The target is a DUF305 domain-containing protein from Actinomycetes, possibly a single domain of it: MAGCGTSSSTSEPPAPTSEAVQVSTTHNAADVMYLQMMIAHHGQGLELVQLAGTRAQQEEIKTLAAAVQATQDDEVTMMRSWLDTWSKPAAVDHDPAAHAEHGGLPATGPEQIAALRDATVTDFDRSFINLFVAHQHNAVEISQWEEERGKNPEVRDFARRVRESRADQIAQMLAYLNS

The starting design is a 64-residue minibinder: MRERERRRALRFMYEYLDKMGVDVEEVKEMLREDGGNSFLKFVLYLFYYMMGEEVYKILSYYLF

Predicted starting complex, target first:
């Protein structure tokens, strides 16, 4: 009997239920803050890729934007369900008029989104790629902090996958600028 | 002079984190161990996303 095709995984058996039901209860402050930040970050990202879906001139950008939209919709649903499992809010009431402008980290805010919306046909693709790449660099940075400080294994594994996939998206988008 | 404003900024930060369901004692412990202020930056990013850049700038000014 050949054992080369049978990888003996010592991890727990996979559950047949949805990931929302499976998040473990062990968590710390970093896990909670990561999910709260990433939900908001994804909301900004969805605005960007929705603009690209209608405005981008390059088909490759439209194709990537559509894939990102679908993936990030699913990720928001999962992250909200994980917070719900721990009885943590995704956000609390505050005065939205307190929002201010650019100049710091992270890269994406209402002014940057509005500038992209107002971009000309000839400028759109370049403006989108520059903003989207900066946006995804922020996701990489936030995910690295969670990998370093989080306690929950599902959130840390998710953060690792986000860091890797967003790094790939950055490389793809930068290649489109140079083509 | 700046210490009074720093204490007020910390109180604001901790009170908001408590409303968000974040364990404030864990945050305090992580901040005590935060040699390069990287965890403080992580916490202040939450305030950027939840309350906006102006709140982030104010907290950064008093806490960094």
């Amino acid at each position: 009997m050949a054992g080369c095709g049978t990888s003996s995984s010592t991890s727990e058996p996979p559950a047949p239920t949805s990931e929302a039901v499976q998040v473990s209860t062990t968590h710390n402050a970093a896990d909670v803050m990561y999910l709260q930040m990433m939900i908001a970050h994804h909301g900004q990202g969805l605005e960007l890729v929705q603009l690209a879906g209608t405005r981008a001139q390059q088909e490759e950008i439209k194709t990537l934007a559509a894939a990102v939209q679908a993936t990030q919709d699913d990720e928001v649903t999962m992250m909200r369900s994980w917070l719900d499992t721990w009885s943590k809010p995704a956000a609390v009431d505050h005065d939205p008029a307190a929002h201010a402008e650019h100049g710091g980290l992270p890269a994406t805010g209402p002014e940057q989104i509005a500038a992209l919306r107002d971009a000309t046909v000839t400028d759109f693709d370049r403006s989108f790629i520059n903003l989207f790449v900066a946006h995804q660099h922020n996701a990489v940075e936030i995910s690295q902090w969670e990998e370093e400080r989080g306690k929950n294994p599902e959130v840390r594994d998710f953060a690792r996958r986000v860091r890797e996939s967003r790094a790939d998206q950055i490389a793809q988008m930068l290649a489109y600028l140079n083509s | 002079m700046r210490e009074r404003e720093r204490r007020r900024a910390l109180r604001f930060m901790y009170e908001y984190l408590d409303k968000m369901g974040v364990d404030v004692e864990e945050v305090k412990e992580m901040l005590r161990e935060d040699g390069g202020n990287s965890f403080l930056k992580f916490v202040l990013y939450l305030f950027y996303y939840m309350m906006g850049e102006e709140v982030y700038k104010i907290l950064s000014y008093y806490l960094f």

The site is a largely nonpolar helical surface around the target's Met33, Met37, Ile142 and Trp145, bordered by loops that carry Asn28, Val92 and Pro106. The binder lays its third helix across this surface, while its first two helices reach the edge. All structures and outcomes here come from computational prediction, so real binding may differ.

## Variant 1: positions 46 and 49

Leu46Asp/Tyr49Asp has lower predicted affinity than the starting design. The binder's Leu46 rests on target Met33 and Met37, but aspartate keeps only Met37. Tyr49 spans target Met37, Ala40, His41, Pro106 and Ile142, whereas Asp49 meets only His102, and the binder shifts. Short, charged side chains probably suit this greasy surface poorly, since burying a carboxylate means stripping away its water.

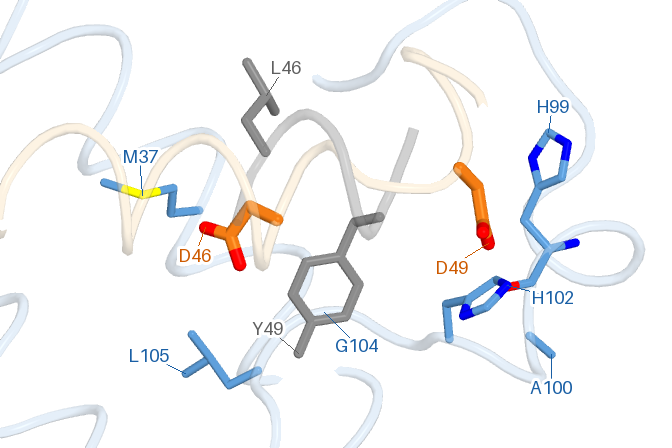
Leu46Asp/Tyr49Asp near target Met37 and His102, with the old binder laid onto the new pose, old side chains gray, new ones orange and target residues blue. Throughout, dashed lines are the polar contacts of just the one model drawn; the discussion ignores those that don't recur across predictions.

## Variant 2: positions 49 and 51

Tyr49Phe/Met51Ala raises predicted affinity and becomes the current lead. Without the hydroxyl, the ring at 49 still lies against target Met37, Ala40, His41 and Ile142, and trades Pro106 for Leu105. Ala51 gives up the methionine's contact with target His94. A less polar ring may be easier to bury, although either mutation could account for the gain.

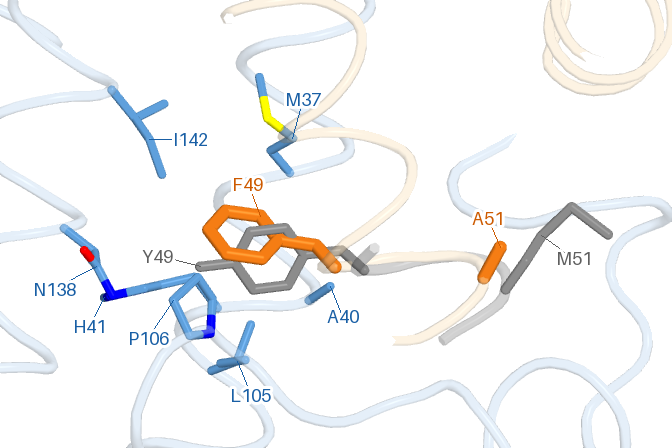
Tyr49Phe/Met51Ala with target Met37, Ala40, His41, Leu105 and Ile142.

## Variant 3: positions 46 and 54

With Leu46Phe/Glu54Asp, predicted affinity is higher, and both mutations are carried forward. Phe46 touches the same target residues as leucine, Met33 and Met37, and the binder's Leu17 now reaches Met33 as Phe39 leaves it. Neither acid at 54 holds a lasting contact. Methionines pack well against aromatic rings, which makes Phe46 the likelier contributor, though it is not tested alone.

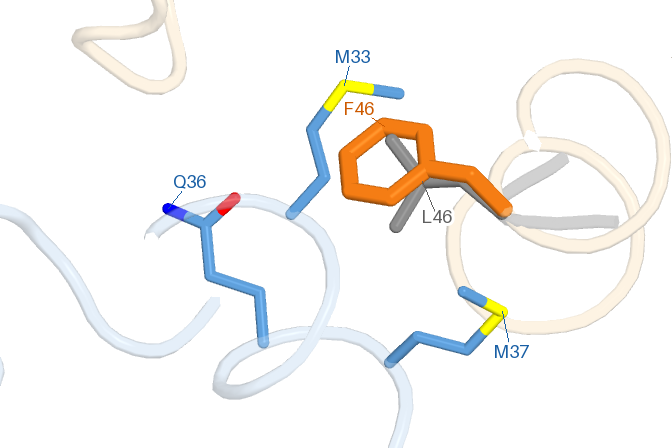
Leu46Phe beside target Met33, Gln36 and Met37.

## Variant 4: positions 30 and 39

Met30Lys/Phe39Met makes predicted affinity much lower. The binder's Met30 leans on target Asn28, while lysine finds no stable partner. Phe39 lies against target Arg149, which methionine only grazes. An aromatic face can interact favorably with arginine's flat, charged group, so losing the ring may be part of the cost.

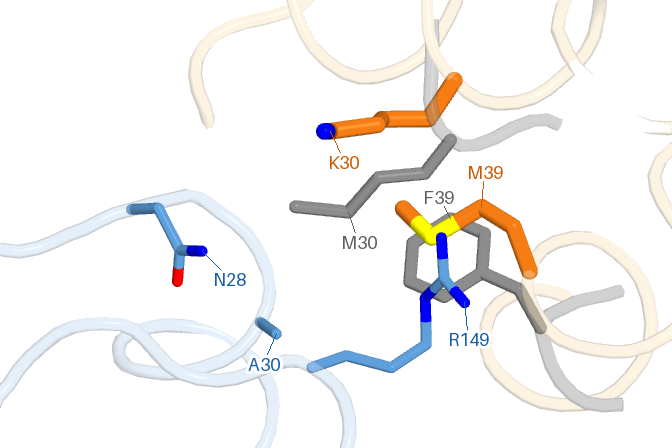
Met30Lys/Phe39Met with target Asn28, Ala30 and Arg149.

## Variant 5: positions 42 and 52

Predicted affinity is far lower for Phe42Ile/Gly52Leu. The binder's Phe42 nestles among target Ala30, Met33, Tyr34, Met37 and Trp145. Isoleucine keeps Met37 and Trp145 and adds Ile142, but lets go of the rest. The binder shifts, breaking the salt bridge from its Asp34 to target Arg149. Leu52 makes no regular contact and may strain a loop suited to glycine.

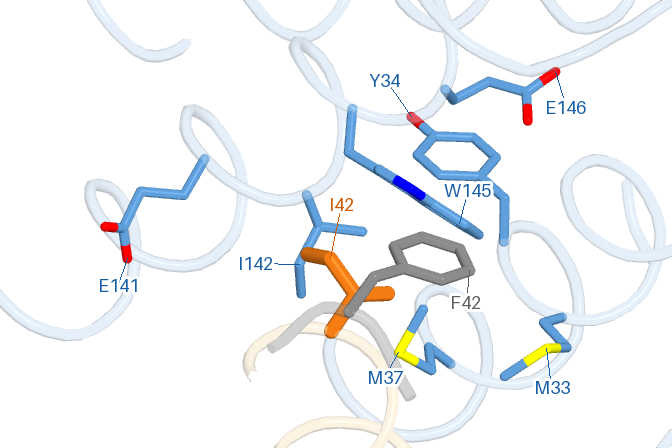
Phe42Ile with target Met33, Tyr34, Met37, Ile142 and Trp145.

## Variant 6: positions 45 and 46

Tyr45Asn/Phe46Pro also has much lower predicted affinity. The binder's Tyr45 hydrogen-bonds to target Glu141 and covers Ile142 and Trp145, whereas asparagine merely brushes Leu105 and Pro106. Pro46 loses target Met33, and the binder moves. Proline cannot donate a backbone hydrogen bond, so it probably also distorts the main binding helix.

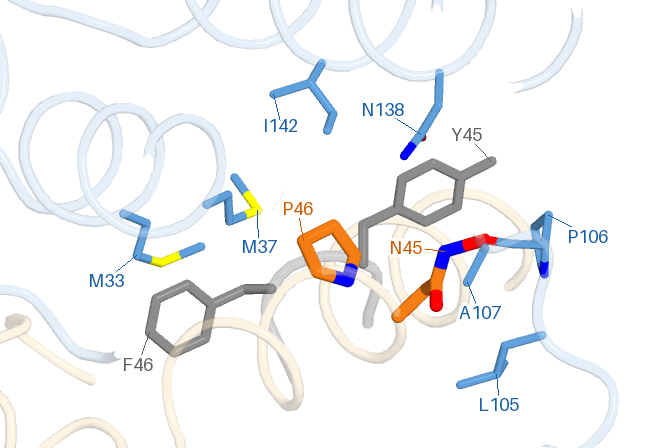
Tyr45Asn/Phe46Pro with target Met33, Met37, Leu105, Pro106 and Ile142.

## Variant 7: positions 45 and 49

Tyr45Thr/Phe49Gln gives higher predicted affinity and takes over as the current lead. Thr45 gives up the hydrogen bond to target Glu141, but retains Ile142 and Trp145 and adds Met37 and Leu105. Gln49 lies along target Met37, Ala40, His41 and Leu105, hydrogen-bonds to Gln44, and forms a backbone-to-backbone hydrogen bond with Gly104. Replacing both rings may let the helix settle more snugly, but the separate contributions are unknown.

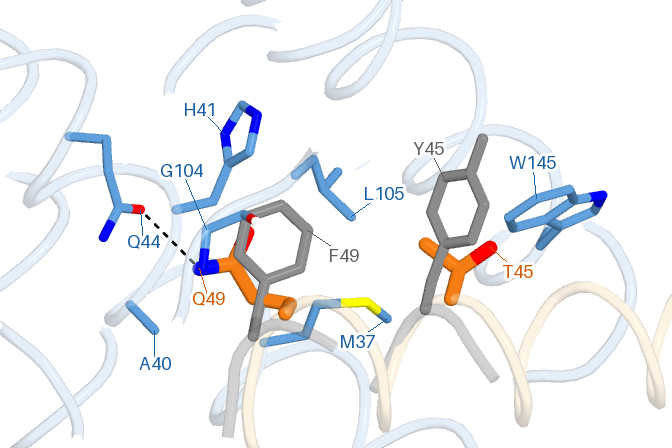
Tyr45Thr/Phe49Gln with target Met37, His41, Gln44, Gly104, Leu105 and Trp145.

## Variant 8: positions 17 and 49

For Leu17Tyr/Gln49Arg, predicted affinity falls far below that of the current lead. Tyr17 touches target Met33, as leucine does. Arg49 hydrogen-bonds to target Gln44 and Asn138, but loses Leu105 and the backbone bond to Gly104. The binder's Thr45 and Tyr48 also lose contacts with that loop. A long, charged side chain may crowd this spot despite its hydrogen bonds.

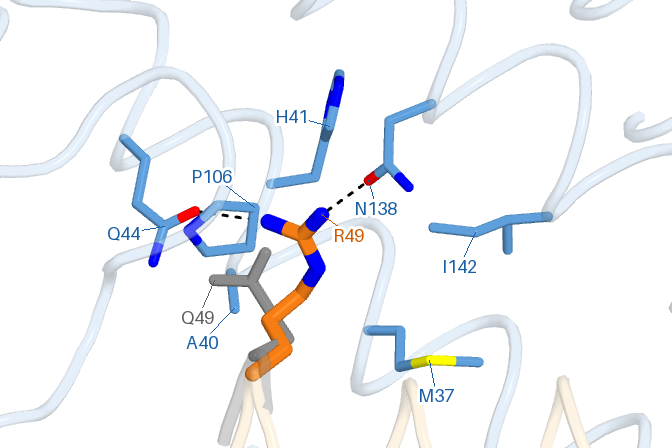
Gln49Arg with target Met37, His41, Gln44 and Asn138.

## Variant 9: positions 43 and 46

Val43Phe/Phe46Met sharply lowers predicted affinity. Both positions keep their partners: target Met33 for 43, and Met33 and Met37 for 46. Nearby, however, the binder's Phe39 leaves target Arg149, Lys41 leaves Trp145 and Phe42 leaves Ala30. A bulky ring at 43 could disturb the helix's seating, or flexible methionine could fill position 46 less well.

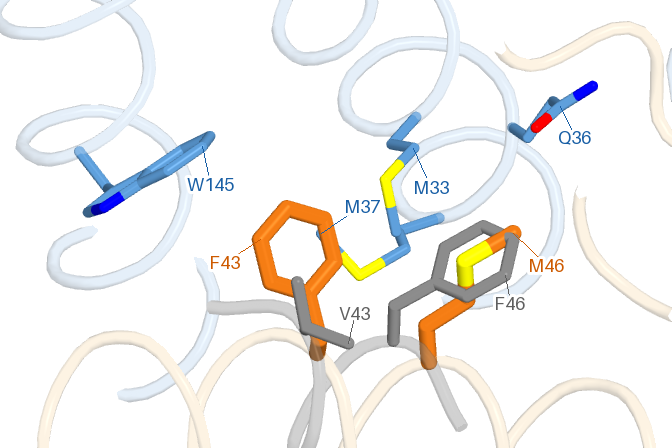
Val43Phe/Phe46Met with target Met33, Met37 and Trp145.

## Variant 10: positions 19 and 50

Predicted affinity is lower with Lys19Glu/Met50Ile. Position 19 only skims the loop around target Pro89 with either charge. The binder's Met50 sits against target Gln36 and Ala40, which isoleucine hardly reaches, and neighboring Gln49 loses Ala40 too. An isoleucine branches close to the backbone and probably lacks the reach needed here.

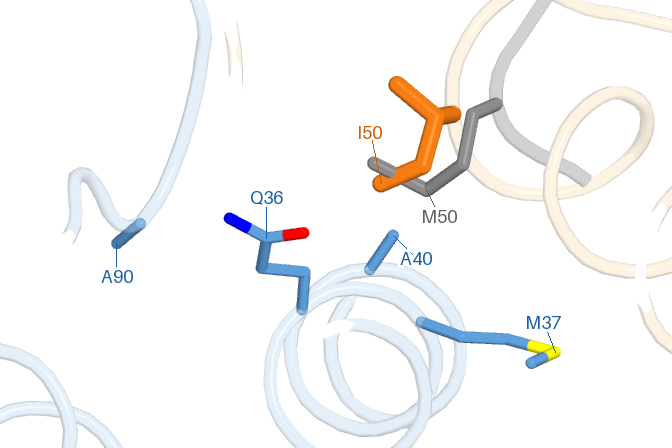
Met50Ile with target Gln36, Met37 and Ala40.

## Variant 11: positions 42 and 50

Phe42His/Met50Thr leaves predicted affinity much lower. Of the pocket that surrounds the binder's Phe42, histidine retains only target Trp145. Thr50 makes only glancing contacts, and Gln49 loses its backbone bond to target Gly104. Both replacements are smaller and more polar, and probably leave nonpolar surface poorly covered.

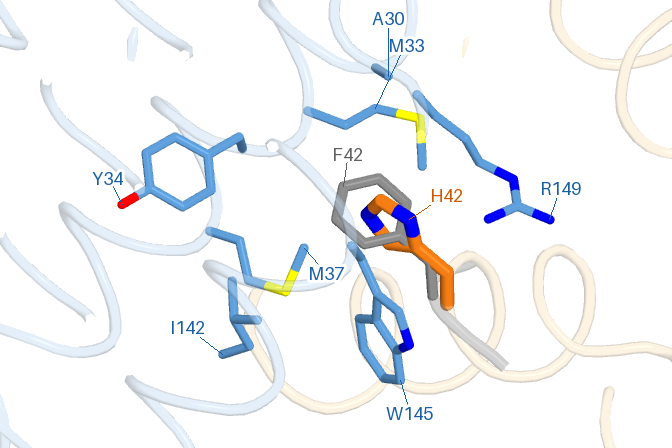
Phe42His with target Ala30, Met33, Tyr34, Met37 and Trp145.

## Variant 12: positions 48 and 49

Tyr48Gln/Gln49Leu leaves predicted affinity about unchanged, and the current lead stays. Gln48 keeps tyrosine's contacts with target Leu105 and Pro106 and makes a backbone hydrogen bond with Gly104. Leu49 loses the hydrogen bond to target Gln44 but preserves glutamine's packing and its backbone bond. Fit may therefore matter more at 49 than the Gln44 bond, unless Gln48 compensates.

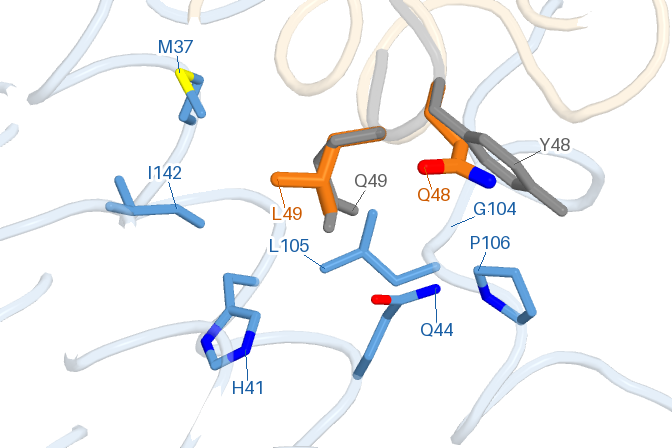
Tyr48Gln/Gln49Leu with target Met37, His41, Gln44, Gly104, Leu105 and Pro106.

## Variant 13: positions 27 and 39

Val27Ile/Phe39Leu has lower predicted affinity. Ile27 makes fuller contact with target Ala29 and Met33 than valine does, but Leu39 scarcely meets target Arg149. As in variant 4, removing the ring at 39 accompanies a loss, suggesting that nonpolar character alone is not enough beside this arginine.

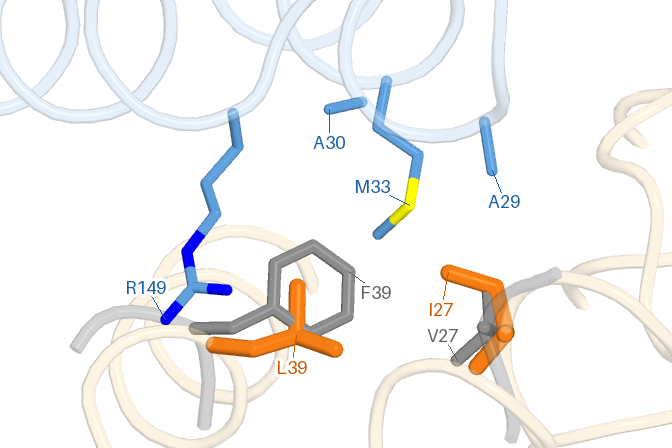
Val27Ile/Phe39Leu with target Ala29, Met33 and Arg149.

## Variant 14: positions 20 and 49

With Met20Ser/Gln49Tyr, predicted affinity drops. Ser20 keeps the backbone hydrogen bond to target Gln36 but loses methionine's packing against Gln36, Ala91 and Val92. Tyr49, the starting residue, reaches target Ile142 and hydrogen-bonds to Asn138, at the expense of the bonds to Gln44 and Gly104. Either loss could explain the result.

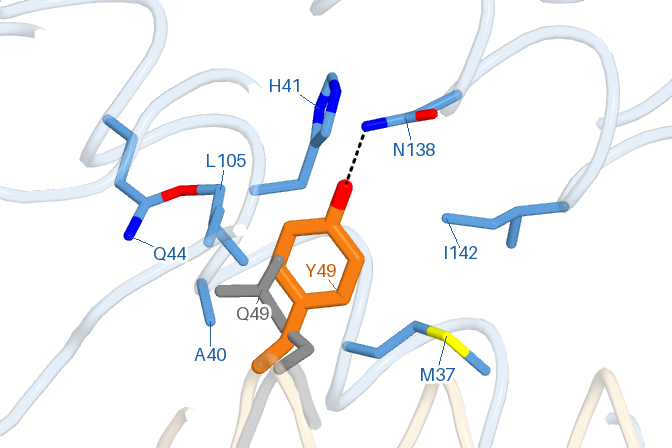
Gln49Tyr with target Met37, His41, Gln44, Asn138 and Ile142.

## Variant 15: positions 26 and 49

Glu26Leu/Gln49Arg brings a large fall in predicted affinity. The binder adopts a different pose, with Arg49 against target Ala134 and Asn138, away from glutamine's partners. Leu26 touches target Ala29 and Val32 but cannot make glutamate's hydrogen bond to the Ala29 backbone. Together with variant 8, this suggests that arginine is a poor fit at 49.

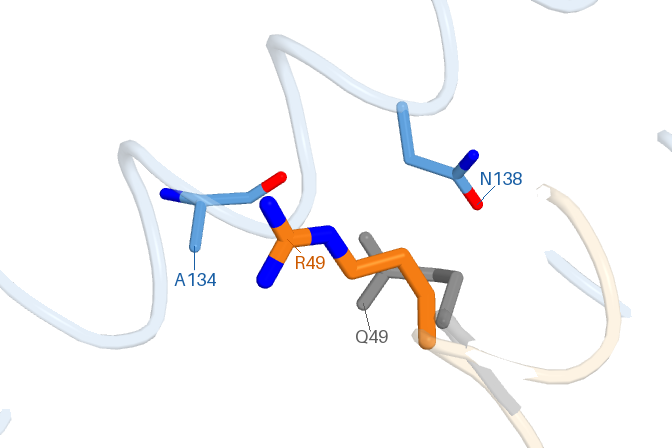
Gln49Arg near target Ala134 and Asn138, with the old binder laid onto the new pose.

## Variant 16: positions 26 and 42

Predicted affinity is lower for Glu26Asp/Phe42Ile. Asp26 preserves the hydrogen bond to the target's Ala29 backbone, though it no longer touches Asn28. Ile42 holds only target Met37 and Trp145, and the binder's Asp34 and Phe39 both leave target Arg149, although Glu33 forms a new salt bridge there. The resemblance to variant 5 suggests that isoleucine underfills the pocket.

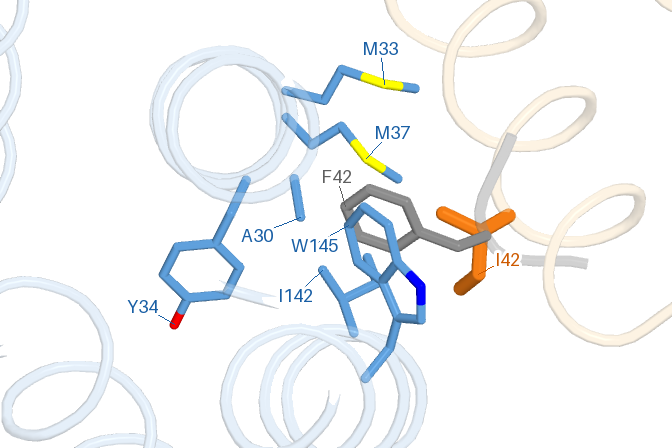
Phe42Ile with target Ala30, Met33, Tyr34, Met37 and Trp145.

## Variant 17: positions 26 and 42

Glu26Leu/Phe42Tyr likewise lowers predicted affinity. Leu26 stays against target Asn28 but loses the bond to Ala29. Tyr42 hydrogen-bonds to the backbone of target Ala30 and Tyr34, yet no longer packs against Met33 or Tyr34. The hydroxyl may displace the ring within a pocket better suited to phenylalanine, though Leu26 could also be responsible.

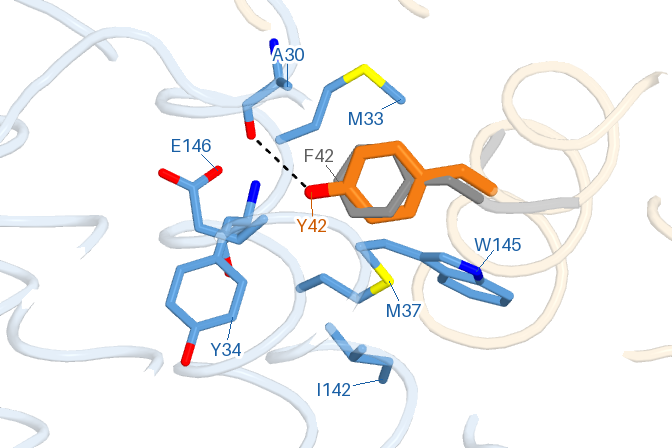
Phe42Tyr with target Ala30, Met33, Tyr34, Met37 and Trp145.

## Variant 18: positions 22 and 52

Val22Ile/Gly52Asp has far lower predicted affinity. Ile22 keeps target Ala29 and Met33 and adds Val32, while the binder's Tyr16 and Leu17 lose target Val92 and Met33, respectively. Gly52 only brushes target His102, and aspartate finds no lasting partner. These contacts hardly explain so large a fall. Since variant 5 also replaces Gly52, that loop may depend on glycine's backbone freedom.

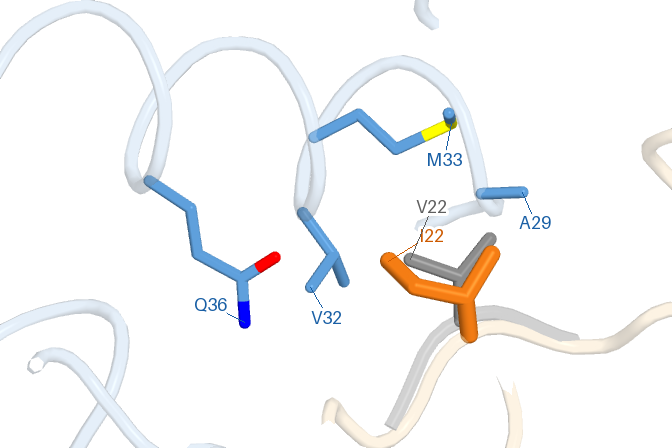
Val22Ile with target Ala29, Val32 and Met33.

## The resulting design

The best design is variant 7, which carries Tyr45Thr/Leu46Phe/Tyr49Gln/Met51Ala/Glu54Asp relative to the start. Its predicted affinity is much higher than that of the starting design, and its interface is modelled with confidence.

Its sequence is: MRERERRRALRFMYEYLDKMGVDVEEVKEMLREDGGNSFLKFVLTFFYQMAGEDVYKILSYYLF

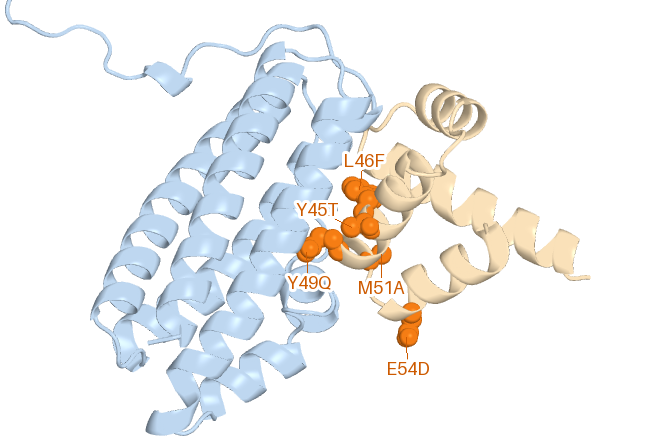
The whole final complex, with the target pale blue, the binder pale orange and the side chains that differ from the start as orange spheres.

## What this target wants

Because every variant pairs two mutations, the preferences at single positions are inferences. The predictions favor an interface carried by the binder's third helix, with phenylalanine at 42 filling the pocket formed by target Ala30, Met33, Tyr34, Met37 and Trp145, and another at 46 covering Met33 and Met37. At 45, a compact threonine fits among target Met37, Leu105, Ile142 and Trp145. At 49, they favor a medium-sized, uncharged side chain, glutamine or possibly leucine, that allows the backbone to bond with target Gly104.

Around this core, the predictions favor an aromatic ring at binder position 39 beside target Arg149, long methionines at 20 and 50 flanking target Gln36, and glutamate at 26 bonding to the target's Ala29 backbone. Binder position 48 appears more tolerant.

They argue against charge at binder positions 46 and 49, proline within the binding helix, smaller or more polar residues at 42, shorter ones at 20 and 50, and replacing Gly52. Across these models, new hydrogen bonds do not generally make up for lost packing on the target's nonpolar surface.